# Mutating a minibinder against a four-helix bundle copper-binding protein

The surface this binder covers has two parts: a helical face of the target, a four-helix bundle copper-binding protein, and its extended C-terminal tail. The binder is an 84-residue miniprotein.

Target sequence: MTTRPTAKENAKRFASVIQALQACEAACTHCATEFGKNGHAEAMARCIGVCTDCAEYCALTRKFLERNSEFAELLLEDCAEICSQCAEECDHHGQGHCSACATACRACLDACLKVAGVEAITAEPTVF

Starting binder: MEIELRAYRLRGRIFAFVEFGNLKHMLTFKKEEDVEKLEDVLEEMKFKSAEEINERIKKFAKELGVQLGAWDKDGNHLFVIPPQ

The structures come from modelling, and the effects on binding are predictions drawn from them, not measurements. Each candidate is made from and compared with the reference, the best design so far, and all mutations are in the binder.

## 1. Y8I+F15D

What does Y8I+F15D, replacing aromatics in the first two strands, do? Predicted binding is about the same, so the reference stays. I8 keeps the target's L113 and trades V118 and A120 for I121. D15 gives up hydrophobic packing but hydrogen-bonds to the target's S84. Binder R6 gains contacts while A7 and R9 lose backbone bonds, so gains and losses may cancel.

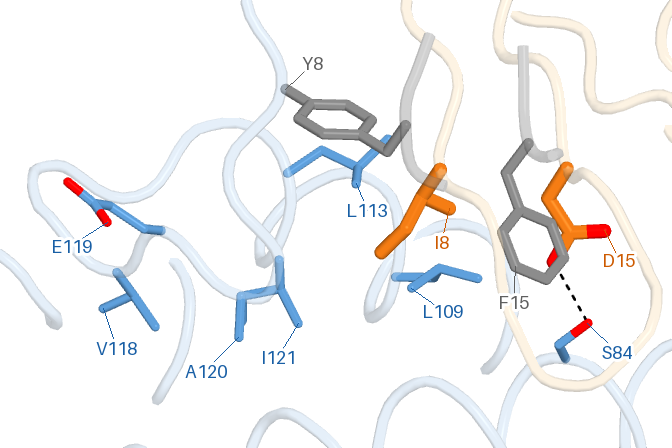
Y8I+F15D near target S84, L113 and I121, with old side chains gray, new ones orange and target residues blue. Here and below, any dashes link polar atoms that lie close in one sampled model; the text goes by what most predictions agree on, which may be fewer bonds.

## 2. K31R+K48R

How does K31R+K48R, in two loops, fare? Predicted binding hardly moves, and neither mutation is kept. Both positions stay positively charged, and neither makes steady contact with the target before or after.

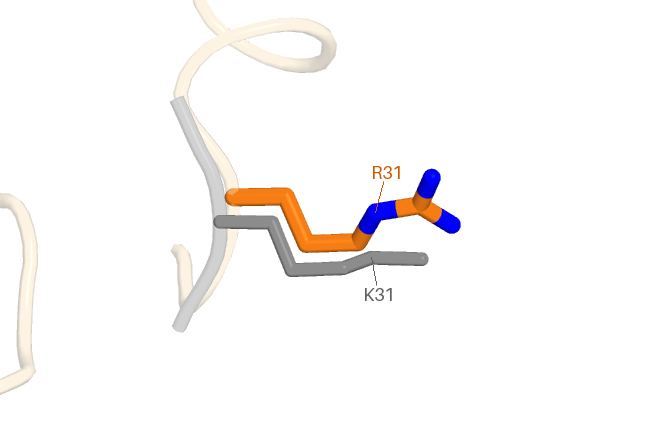
K31R, with no target residue close enough to draw.

## 3. L42V

What follows from L42V, in the first helix? It is predicted to diminish binding greatly. Leucine packs against the target's F128, whereas the shorter valine has no steady partner. The pose shifts, and binder I3 and L5 lose their backbone bonds to the tail, suggesting that bulk here helps hold it in place.

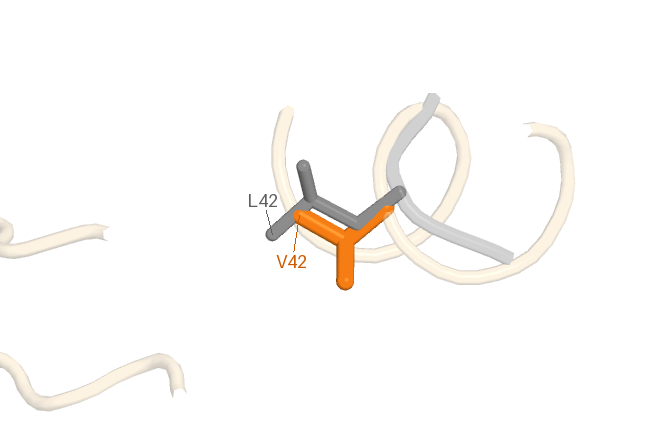
L42V, with the old binder laid onto the new pose and no target residue close enough to draw.

## 4. H77Y

How does the loop mutation H77Y compare? This candidate is a much poorer predicted binder. Tyrosine still rests against the target's S99 and T103 but loses histidine's hydrogen bond to T103, probably because its polar group lies farther out. A new salt bridge from binder K24 to target D110 does not compensate.

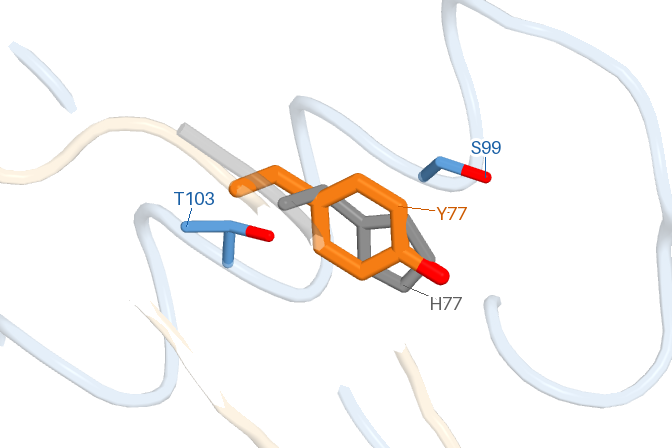
H77Y beside target S99 and T103.

## 5. E43D

What is the effect of E43D, in the first helix? Predicted binding is weaker. Both acids pack against the target's F128, so the contacts do not explain the drop. Aspartate's lower helix propensity may contribute.

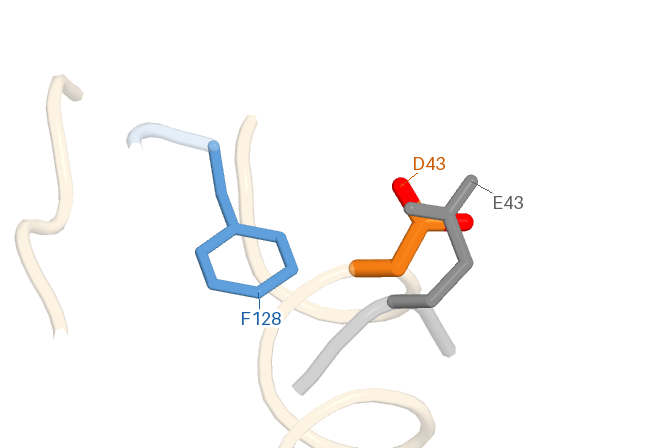
E43D beside target F128.

## 6. A7T+Y8M

What happens with A7T+Y8M, in the first strand? Predicted binding is far weaker. A7 hydrogen-bonds through its backbone to the target's I121 and T122, and T7 holds neither. M8 only grazes L113, where tyrosine covered L113, V118 and A120. Binder R9 also lets go of target E119. Either mutation could be responsible.

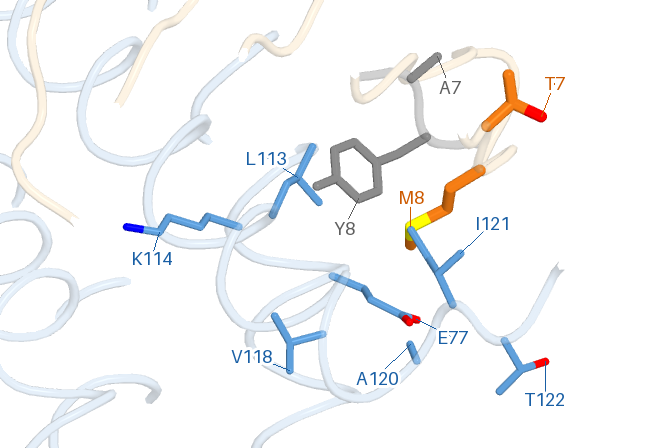
A7T+Y8M near target L113, V118, I121 and T122.

## 7. A7E

What does A7E do by itself? It is predicted to diminish binding sharply. The backbone bonds to the target's I121 and T122 vanish again, and binder Y8 and R9 lose some tail contacts. With threonine and glutamate both losing those bonds, the position probably needs a small side chain.

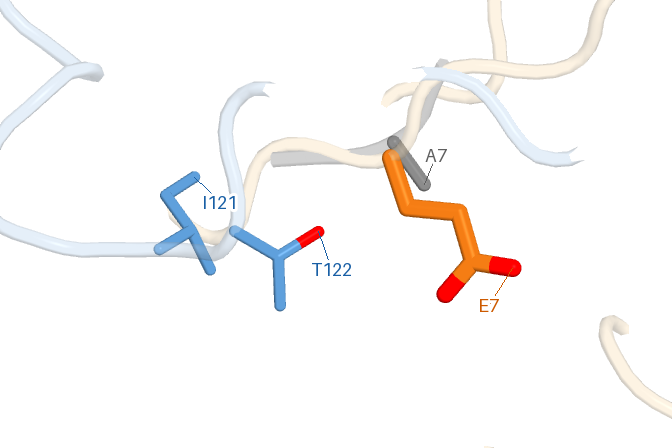
A7E near target I121 and T122.

## 8. Y8L+G69L

How does Y8L+G69L, in the first and fourth strands, fare? The candidate is a far poorer predicted binder. In the reference, Y8 covers a hydrophobic patch on the target and G69 just brushes its R106. The candidate cannot be placed reliably, so its contacts are unknown and neither leucine can be singled out.

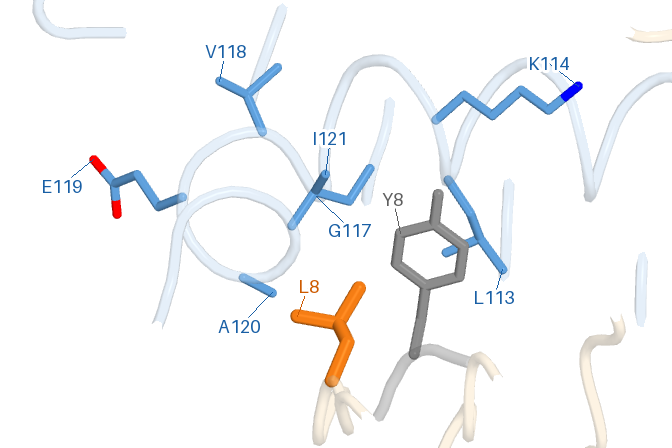
Y8L near target L113, V118 and A120.

## 9. L10R+N76S

What comes of L10R+N76S, in the first strand and a loop? The pair is predicted to diminish binding. Leucine packs against the target's A80 and E81, while arginine lies against E77 without forming a salt bridge. Position 76 only skims target T103 either way. Lost leucine packing is a plausible cause, though not an isolated one.

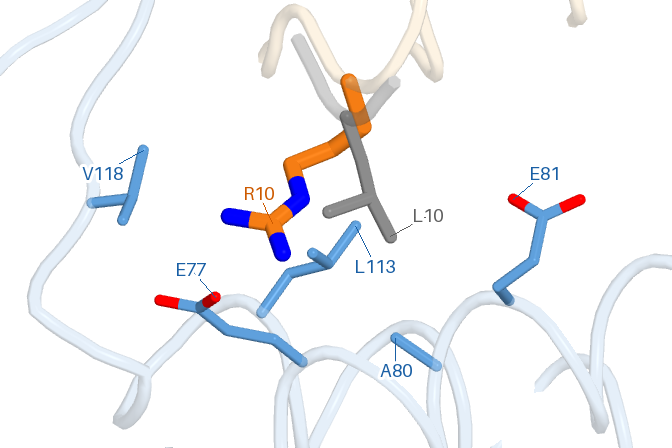
L10R near target E77, A80 and E81.

## 10. I14W+M26Y

Does I14W+M26Y, in the second and third strands, change anything? Predicted binding is much weaker. W14 still touches the target's I121, and Y26 keeps R106 and L109 while adding a hydrogen bond to S84. However, binder A7 and Y8 lose tail contacts, so one or both larger side chains may be displacing the tail.

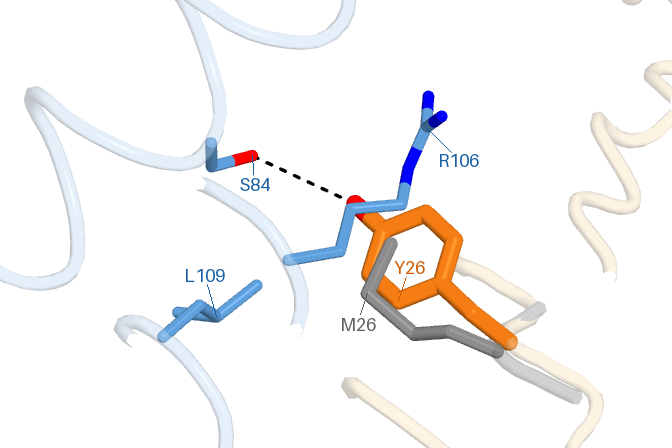
M26Y near target S84, R106 and L109.

## 11. L5Q+R11I

What about L5Q+R11I, in the first strand and the following loop? This is a much poorer predicted binder. Q5 keeps the backbone bond to the target's T126, but the polar side chain no longer packs on F128. Uncharged I11 loses arginine's salt bridge to target D78 and its contact with E81. Either loss could matter.

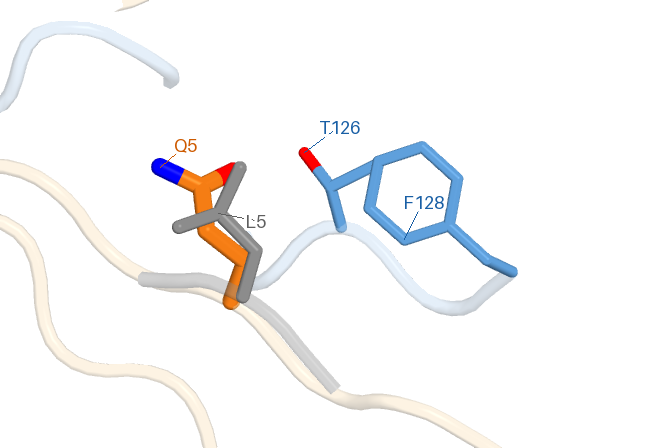
L5Q near target T126 and F128.

## 12. H77P

How does H77P compare with the reference? Predicted binding is far weaker. Proline loses both the packing on the target's S99 and T103 and the hydrogen bond to T103. Like tyrosine, it fails to reproduce that bond, which points to a specific role for histidine.

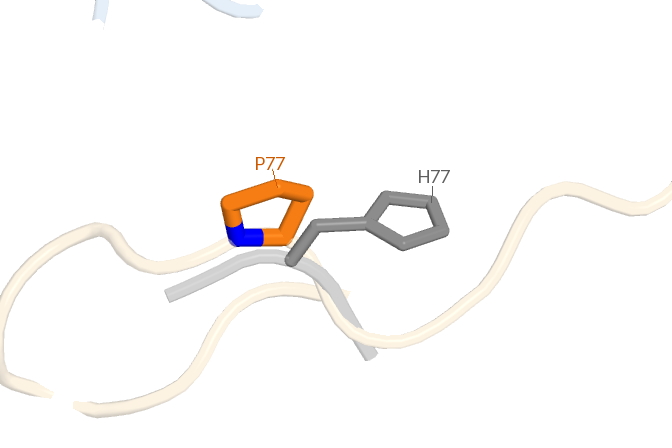
H77P, with the old binder laid onto the new pose and no target residue close enough to draw.

## 13. L42W

What does L42W do in the first helix? Predicted binding is essentially unchanged, and leucine stays. Tryptophan packs against the target's A123 instead of F128. The strand pairing rearranges, with binder I3 replacing L5 as the partner of target T126. Unlike valine, this large side chain finds another contact, which may explain why it is tolerated.

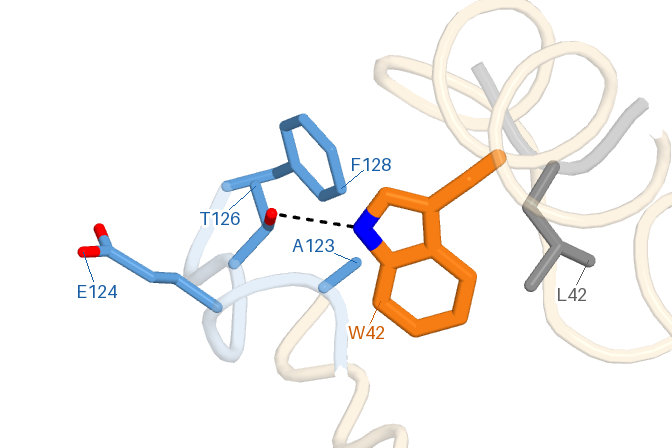
L42W near target A123, T126 and F128.

## 14. G69A+P82K

What results from G69A+P82K, in the fourth strand and the C-terminal loop? The pair is predicted to boost binding and becomes the reference. Alanine's methyl group packs against the target's R106, which glycine scarcely reached. Where proline had no steady partner, lysine lies against target D91 and hydrogen-bonds to its backbone. Both add contact, so their shares cannot be separated.

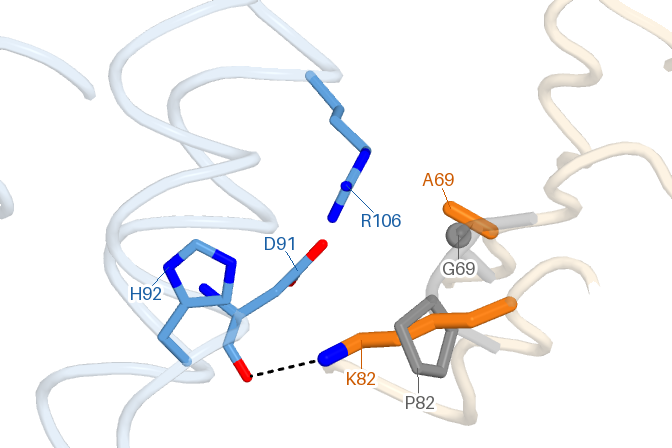
G69A+P82K near target D91, H92 and R106.

## 15. H77Y

How does H77Y fare in the new reference? Predicted binding is again far weaker. Histidine here packs on the target's S99 and hydrogen-bonds to T103, while the tyrosine candidate has no dependable pose. The two retained mutations apparently cannot make up for the missing histidine.

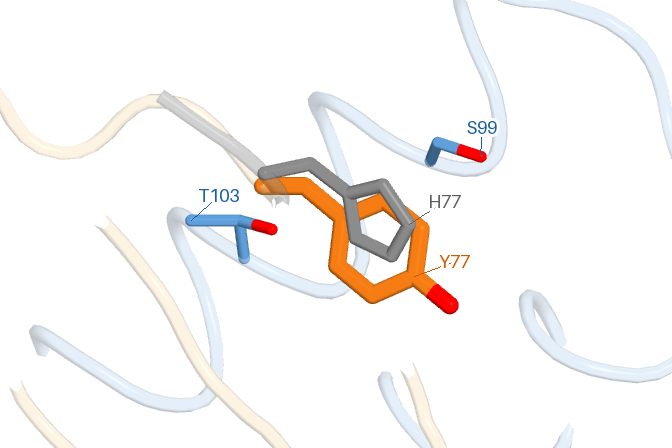
H77Y, laid onto the reference pose, beside target S99 and T103.

## 16. Y8V

What does Y8V do alone? It is predicted to diminish binding severely, and the model gives no trustworthy placement. Valine may be too short to span the target's L113, V118 and A120. Isoleucine was tolerated alongside F15D, though, so an aromatic ring is not required in every setting.

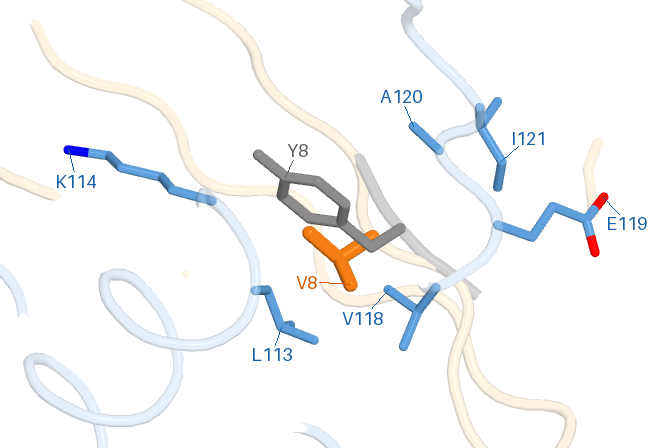
Y8V, laid onto the reference pose, near target L113, V118 and A120.

## 17. E39M

What is the effect of E39M, in the first helix? The candidate is a better predicted binder and becomes the reference. Methionine keeps the contact with the target's F128 and adds T122, and a flexible nonpolar chain probably suits that aromatic neighbor better than a charge. Binder Y8 gains a hydrogen bond to target E124, while A7 loses its bond to T122 but packs against I121.

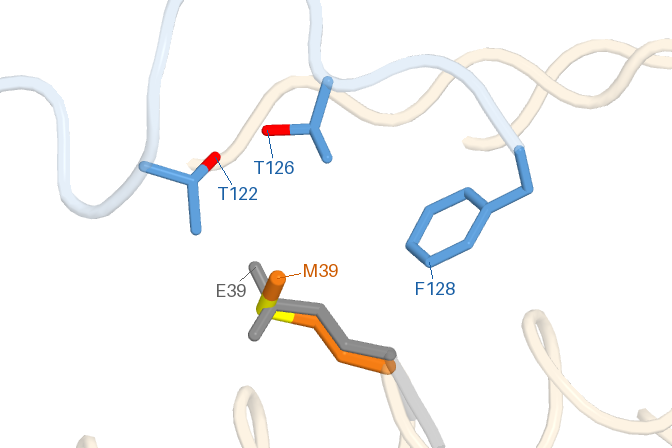
E39M near target T122, T126 and F128.

## What this target wants from a binder

The best design carries E39M+G69A+P82K and is a far better predicted binder than the start.

Final binder: MEIELRAYRLRGRIFAFVEFGNLKHMLTFKKEEDVEKLMDVLEEMKFKSAEEINERIKKFAKELGVQLAAWDKDGNHLFVIKPQ

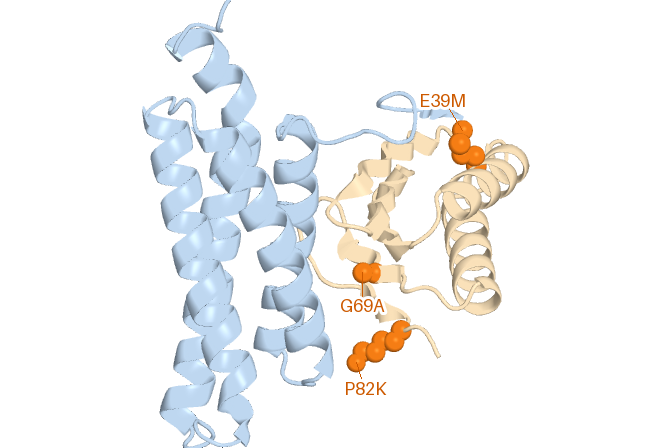
The whole final complex, with the target pale blue, the binder pale orange and the mutated side chains as orange spheres.

Along the target's tail, the predictions favor backbone pairing through binder I3, L5, A7 and R9, with a small side chain at 7 and tyrosine at 8. Around target F128, they favor the nonpolar binder residues L5, M39 and L42, and glutamate over aspartate at 43.

On the helical face, they favor binder H77 for its hydrogen bond to target T103, and A69 together with K82 against target R106 and D91. Binder L10 and the salt-bridging R11 look worth keeping, although each was changed only as part of a pair.

The predictions argue against valine at binder positions 8 or 42, glutamate at 7, tyrosine or proline at 77, and the added bulk of I14W+M26Y.